The target is a WXG100 family type VII secretion protein from Lachnotalea sp. AF33-28, possibly just one domain of it. Its binding site runs along its helices and takes in a loop tryptophan. The binder is a 90-residue minibinder with two helices joined by a loop.

Target sequence: MTGEEIDREYQRAAMRAEELESLAAGLRRLSGEEYESALSDIRCAWRGESAQQYLRRANELSQEIMHCSAELLMSAQSLRAEAAAVRDAKKRAAVRAN

Starting binder: MSDKDEKRKDKKDIKKILKIFDKWDEDLEGVLKTVKKWRKSDDDGSSDQIRELKKALIKLFKWIKELKDILKKQVKKFDKDDDDDKKEKK

In silico complex, binder last:
Amino acid sequence: MTGEEIDREYQRAAMRAEELESLAAGLRRLSGEEYESALSDIRCAWRGESAQQYLRRANELSQEIMHCSAELLMSAQSLRAEAAAVRDAKKRAAVRAN
Amino acid sequence: MSDKDEKRKDKKDIKKILKIFDKWDEDLEGVLKTVKKWRKSDDDGSSDQIRELKKALIKLFKWIKELKDILKKQVKKFDKDDDDDKKEKK
Repeated sequence: MTGEEIDREYQRAAMRAEELESLAAGLRRLSGEEYESALSDIRCAWRGESAQQYLRRANELSQEIMHCSAELLMSAQSLRAEAAAVRDAKKRAAVRAN
Repeated sequence: MSDKDEKRKDKKDIKKILKIFDKWDEDLEGVLKTVKKWRKSDDDGSSDQIRELKKALIKLFKWIKELKDILKKQVKKFDKDDDDDKKEKK
């Protein structure tokens, strides 16, 4: 396997990691400034026991969205780390064969 | 400011929030489209990661739908208070 083929494999994995990272960023926008602004407006505008229940559930949703974003970022980091390890191992093997 | 003025402001704020959630539905659909595209290219063993993402997206969809339902019920509750006020004037 040539060095160019090894680098192409690495670039494919990096591109997939970037797609996971982009997806995580999309989820972070869903739970980001607009969502927090909406929660703040609810807290100011809606009072009582029903509002407290709603705000607890809204906080749970925000945490779930952020958890999904974190899981996607962890998957991207794992993919990048594995691809780098495979790239390094294959390059060392190619040098020894030559 | 009176209690009735506060309730009318609260109703307007809740309707604004419902529009934000409608925008979230569009963003969620975009994320789902990306997941479907990723599944076609899973020959490198990423299927478990995409499966977990699908579970998370289904949970997000369900929670957003539930939040929207709660807000819609509150708006209807405000509308019923207005109907009761009209009934008293008869």

All structures and binding changes described here are computed, and none has been confirmed by measurement. Each round mutates the parent sequence, the best binder so far, and is judged against it. The starting binder has no reliable modelled position on the target, so its residues have no assignable contacts.

Round 1 tries V35R, which puts a long, charged side chain in the binder's first helix. Predicted binding drops. The variant also lacks a reliable position, so contacts cannot explain the change.

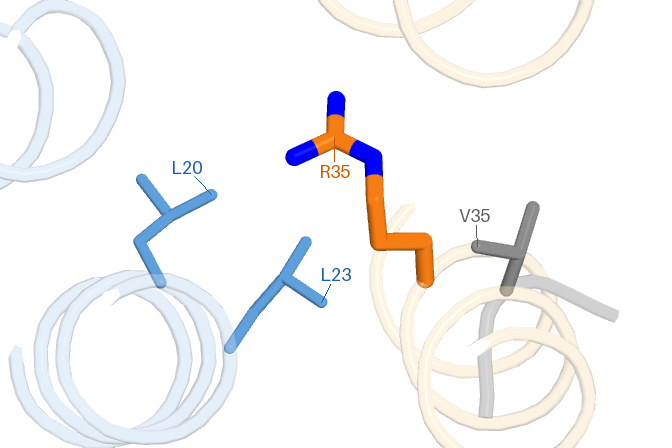
V35R near target L20 and L23, with the old side chain in gray, the new one in orange and target residues in blue. The close-ups each come from a single predicted structure, whose polar contacts are dashed; a bond that most other predictions lack is treated as absent in the text.

Round 2 pairs I20M, in the first helix, with S41Q, in the loop. Against the target, they make for a worse predicted binder. The complex remains uncertain, and the two effects cannot be separated.

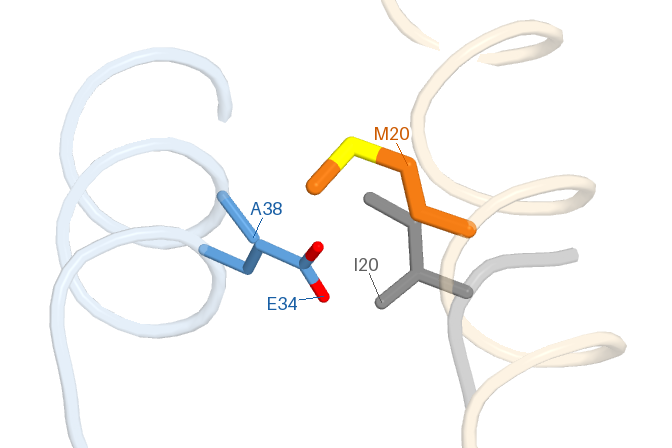
I20M with target E34 and A38.

In round 3, the W38A variant is built from the parent sequence, removing a large aromatic ring from the first helix. It is predicted to be the weaker binder. No dependable interface emerges, though the loss of nonpolar surface is a plausible cause.

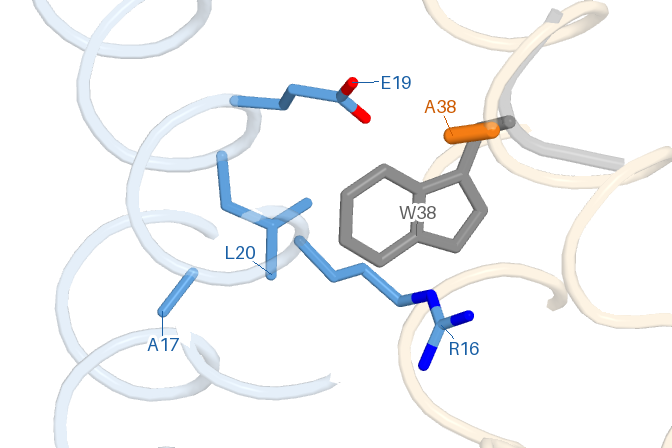
W38A with target R16, A17, E19 and L20.

Round 4 places a charge in the second helix with L71K. The computed call is that binding is down. Again, there are no trustworthy contacts to interpret.

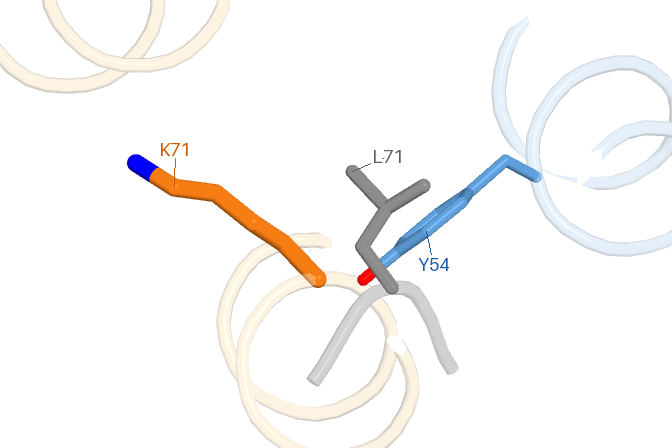
L71K with target Y54, the old binder superimposed on the new pose.

Round 5 evaluates L60Q, which makes a second-helix position polar. The result is a looser predicted binder, still without a settled position. The starting sequence remains the parent.

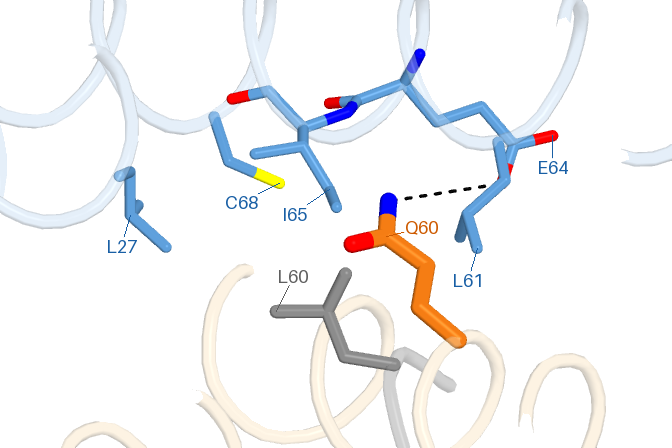
L60Q with target L27, L61, E64, I65 and C68.

Round 6 tries W24F in the first helix and L53Q in the second. Predicted binding rises sharply, and a well-defined complex appears. Binder F24 rests against target L30, Y35 and I65, while binder Q53 lies against target E71 and L72. The smaller ring may fit this nonpolar patch better, and glutamine may suit a neighborhood that includes a charge, but this round cannot divide the credit. Both mutations enter the parent sequence.

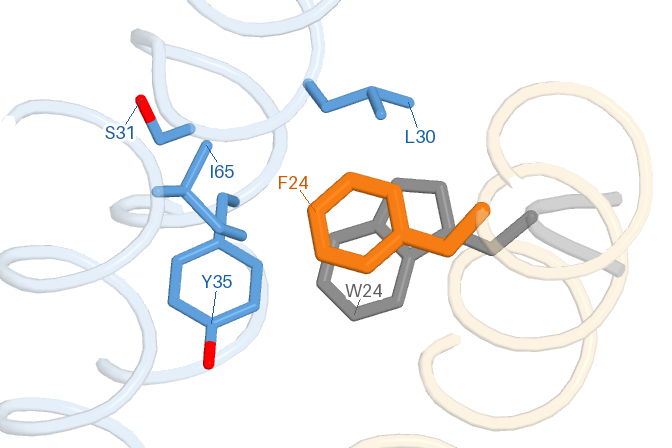
W24F with target L30, S31, Y35 and I65.

Round 7 makes L67H in the second helix, where the leucine nestles among target Y54, R57, A58 and L61. The mutation makes for a much worse predicted binder, and the defined complex is lost. A flat, polar ring is probably a poor substitute for leucine in this largely nonpolar niche.

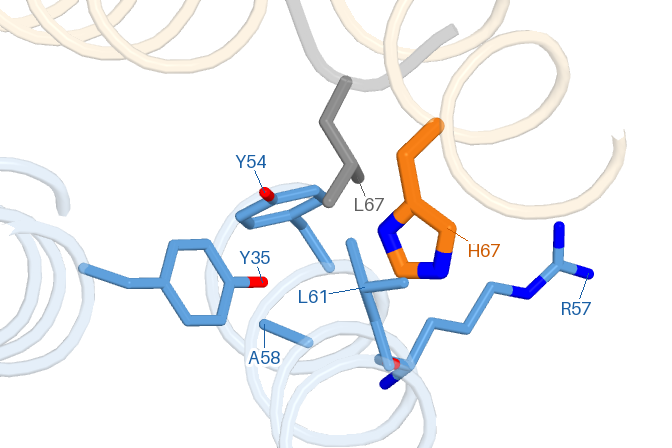
L67H with target Y35, Y54, R57, A58 and L61.

In round 8, the D43Q variant changes a loop residue that has no persistent contact with the target. It is the stronger binder by prediction. The glutamine makes no persistent contact either, but binder I20, D27 and T34 gain packing on target L30, L27 and L20, respectively. Binder K16 loses its salt bridge to target D41, and binder L60 leaves target E64. The benefit seems indirect, perhaps from removing a negative charge near an acidic target. D43Q is carried forward.

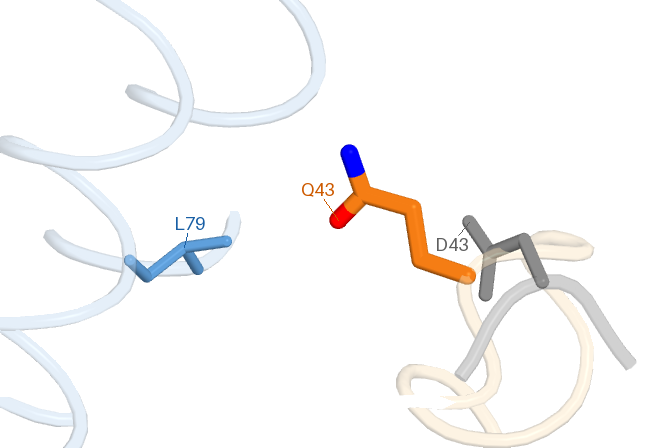
D43Q with target L79, the old binder superimposed on the new pose.

Round 9 combines L67M and I70S in the second helix. Both original residues touch target Y54, and the leucine also makes a backbone hydrogen bond to it, alongside its other packing. The computed call is that binding is far down. Serine still reaches Y54, but methionine keeps only target R57 and A58, losing Y54 and L61. Several first-helix contacts also disappear. Poorer packing around the tyrosine is a likely cause, and either mutation could contribute.

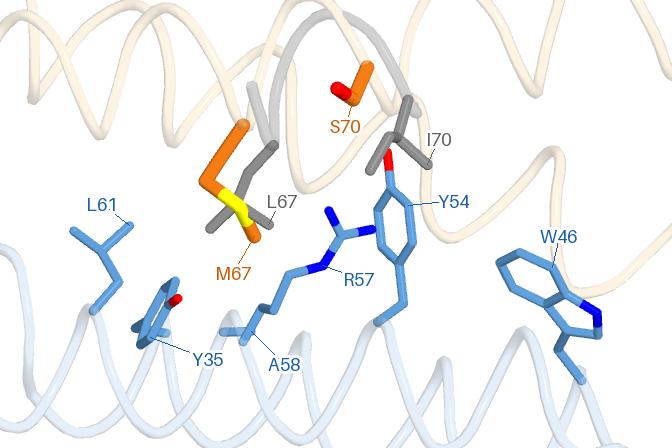
L67M and I70S with target Y35, W46, Y54, R57, A58 and L61.

Round 10 evaluates S46L, at another loop position with no lasting target contact. The result is a much looser predicted binder. The leucine reaches target L79, and binder K16 regains its salt bridge to target D41. However, K16 leaves target A38, and binder K23 loses both its packing on target L30 and its salt bridge to target E34. A local gain may come at the cost of the first helix's fit.

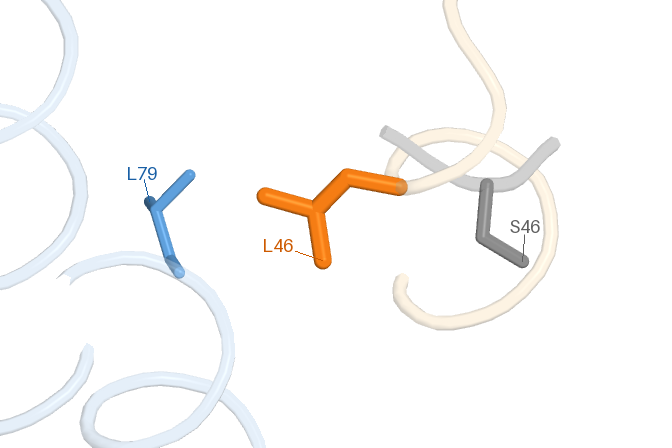
S46L with target L79, the old binder superimposed on the new pose.

Round 11 tries W38I with L67G. The first-helix tryptophan covers target L20, S75 and L79 and makes a backbone hydrogen bond to target R16, while the leucine fills its niche by target Y54. Predicted binding drops steeply, leaving no reliable complex. Both mutations remove packing surface, and glycine can destabilize a helix, so either could be responsible.

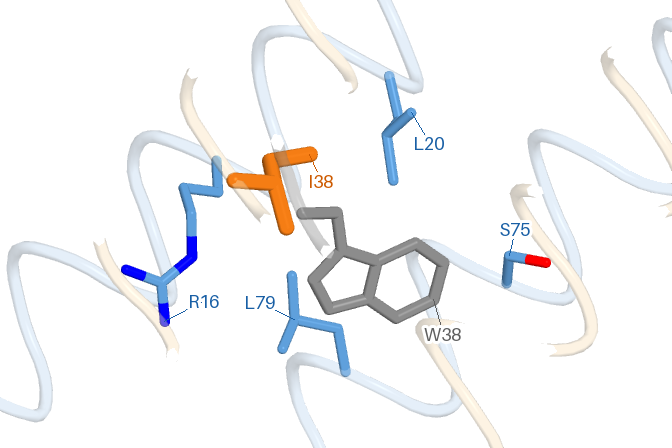
W38I with target R16, L20, S75 and L79.

Round 12 pairs F21V with L67V, replacing a first-helix ring that touches target Y35 and the leucine beside target Y54. Together they make for a far worse predicted binder with no defined position. Valine may be too short at either site. Every variant replacing binder L67 has fared badly, which suggests a need for leucine's shape, although only L67H tests that position alone.

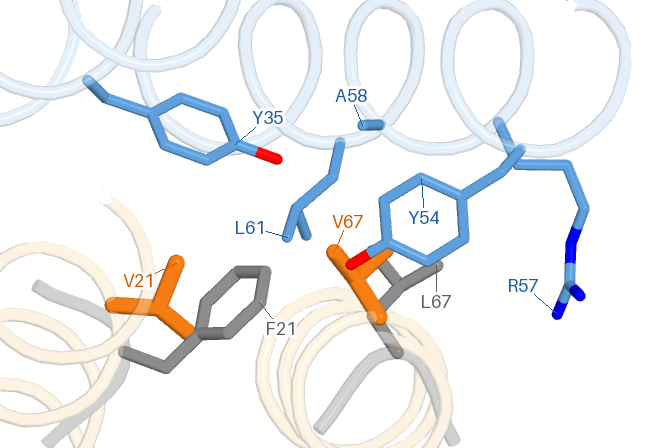
L67V and F21V with target Y35, Y54, R57, A58 and L61, the variant superimposed on the earlier design's pose.

In round 13, the D13A variant removes a first-helix negative charge that sits close to target D41. It is predicted to be much the weaker binder. Alanine touches target D41 and I42, and new contacts include a salt bridge from binder K16 to D41. Yet binder I20, F24 and D27 lose their respective contacts with target L30, S31 and L27. Relieving the repulsion may shift the helix at the expense of its middle, though the contacts hardly explain so large a decline.

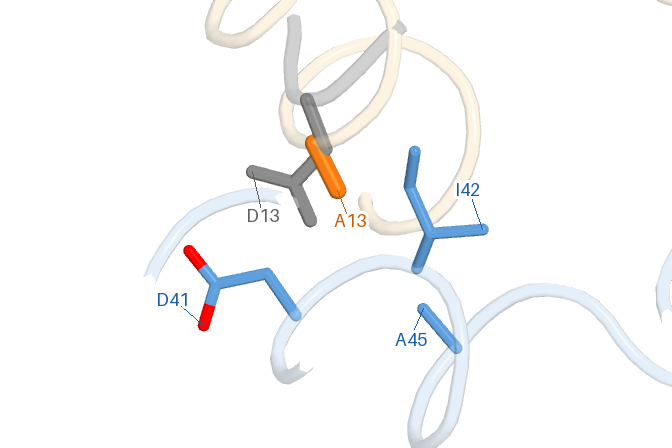
D13A with target D41, I42 and A45.

Round 14 makes L28K and V31S in the first helix. The leucine touches target L27, and the valine touches target L23 and L72. The computed call is that binding is far down, and the complex becomes uncertain. Charged and polar groups probably suit this cluster of leucines poorly, but neither mutation is tested alone.

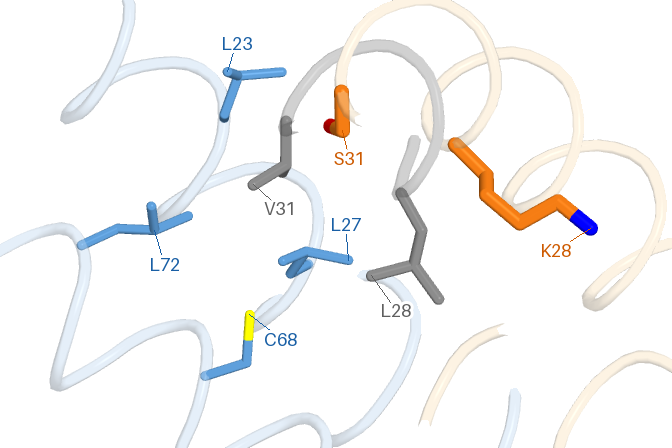
V31S and L28K with target L23, L27, C68 and L72, the variant superimposed on the earlier design's pose.

Round 15 evaluates D27I together with S46L. The first-helix aspartate lies against target L27, while the loop serine has no lasting contact. The result is a tighter predicted binder. Isoleucine spans target L23, G26 and L27, and the new leucine meets target L79. Binder F24 gains target L27, while binder T34 loses target L23. Because S46L alone did badly in this same parent, D27I appears to make the difference, probably by replacing a charge with a nonpolar group against the leucines. Whether S46L helps in its company is unknown. Both join the parent sequence.

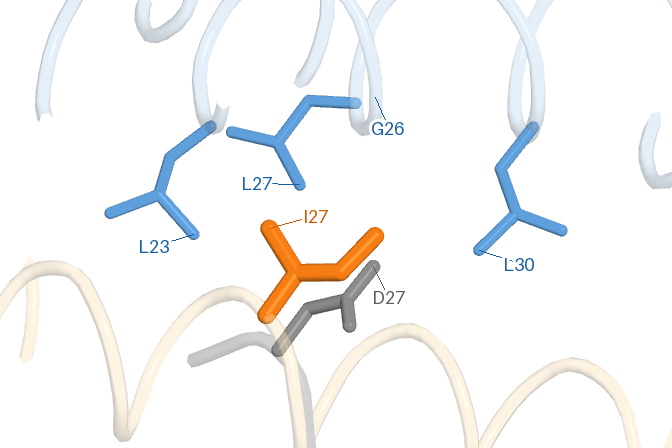
D27I with target L23, G26, L27 and L30.

Round 16 tries D13A with I20V in the first helix. The aspartate is still near target D41, and the isoleucine touches target L30, E34 and Y35. Predicted binding holds about steady, so the parent is kept. Valine retains all those partners, alanine touches target D41 and I42, and binder K16 gains a hydrogen bond to target S37. The earlier cost of D13A evidently depends on context, perhaps on the new parent or on I20V.

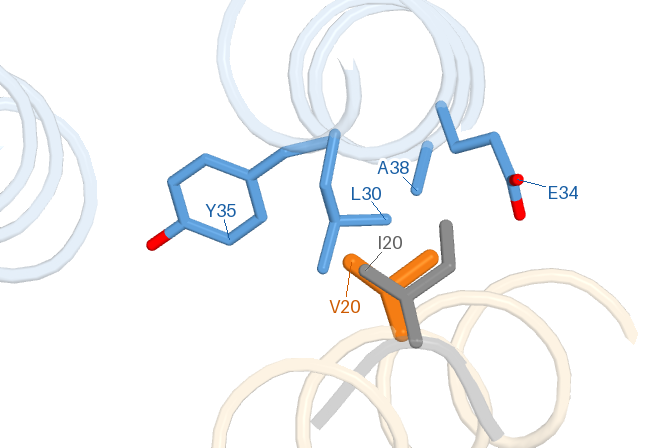
I20V with target L30, E34, Y35 and A38.

Round 17 pairs I20V with D10E, lengthening a first-helix residue that touches target A45. The pair makes for an essentially unchanged predicted binder and is not adopted. Glutamate touches target W46 instead, valine again preserves isoleucine's contacts, and the hydrogen bond to target S37 recurs. Binder position 20 appears to tolerate the smaller branched side chain.

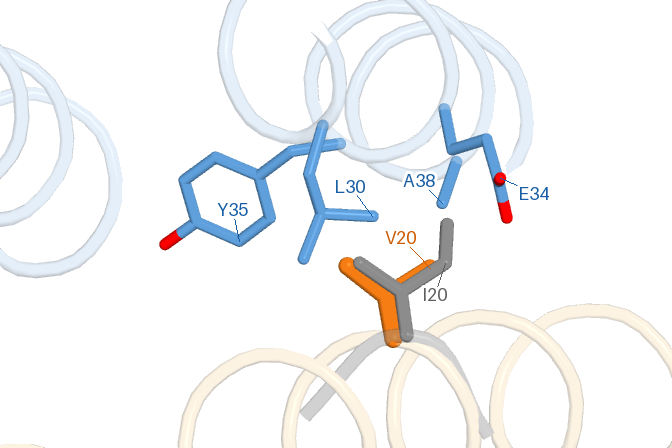
I20V with target L30, E34, Y35 and A38.

In round 18, the variant carries I14F and G30E, both in the first helix. The isoleucine touches target I42, and the glycine only grazes target L23. It is predicted to be neither clearly stronger nor weaker, and the parent stands. Phenylalanine adds target W46 and glutamate lies against L23, while binder Q49 loses its hydrogen bond to target S75. The gains and the loss may cancel.

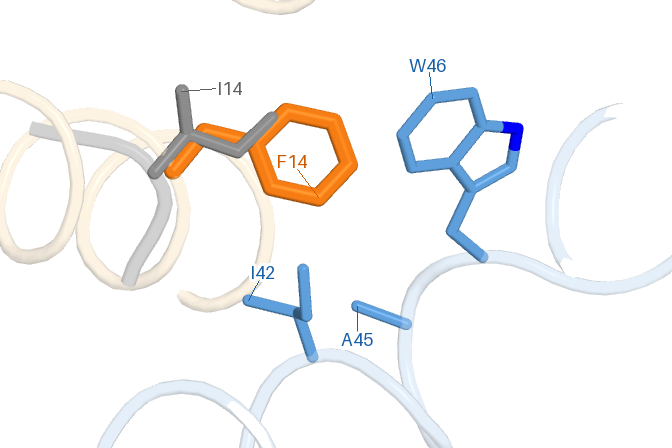
I14F with target I42, A45 and W46.

Round 19 makes Q53L, restoring the original leucine where glutamine now hydrogen bonds to target S75. The computed call is that binding is about flat, so glutamine stays. Leucine packs against target L72, and binder Q49 gains a hydrogen bond to target S78. This tolerance suggests that W24F drove the gain in round 6, although the surrounding sequence has since changed.

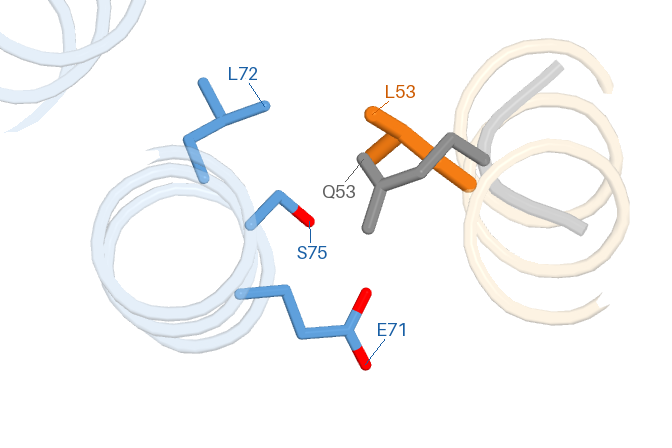
Q53L with target E71, L72 and S75.

The best design overall comes from round 15 and carries W24F, D27I, D43Q, S46L and L53Q. It has a well-defined modelled interface and is predicted to bind far better than the starting sequence.

Final binder: MSDKDEKRKDKKDIKKILKIFDKFDEILEGVLKTVKKWRKSDQDGLSDQIREQKKALIKLFKWIKELKDILKKQVKKFDKDDDDDKKEKK

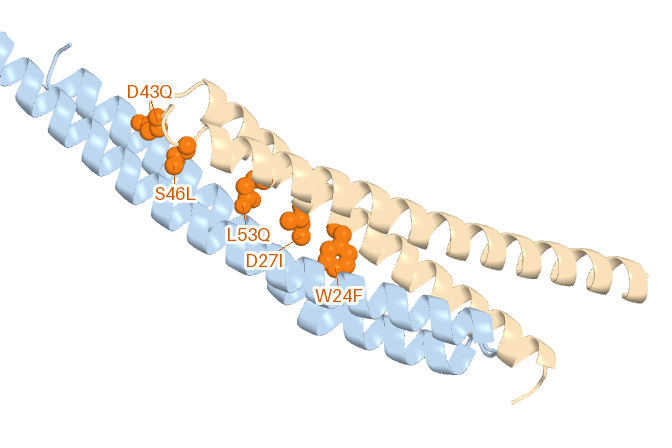
The final complex, with the target in pale blue, the binder in pale orange and side chains that differ from the start as orange spheres.

For this target, the predictions favor nonpolar packing from both binder helices. On the first, they favor phenylalanine at position 24, against target L30, Y35 and I65, and nonpolar side chains at 27, 28 and 31, against the leucines around target L23 and L27. Binder F21 and W38 are worth retaining, though the evidence for each is less direct. On the second helix, they favor leucine at 67, set among target Y54, R57, A58 and L61, with binder L60, W63, I70 and L71 extending the packing. Salt bridges from binder K16, K23 and E66 to target D41, E34 and R57 border this core, and the loop does better with glutamine than aspartate at 43.

There is latitude at binder position 53, which accepts glutamine or leucine, and apparently at 10, 14, 20 and 30. The predictions discourage shrinking the core side chains or making them polar. They also warn against judging a mutation by its own contacts: adding a leucine in the loop or removing a nearby like charge can lower predicted binding, with contacts lost elsewhere along the first helix.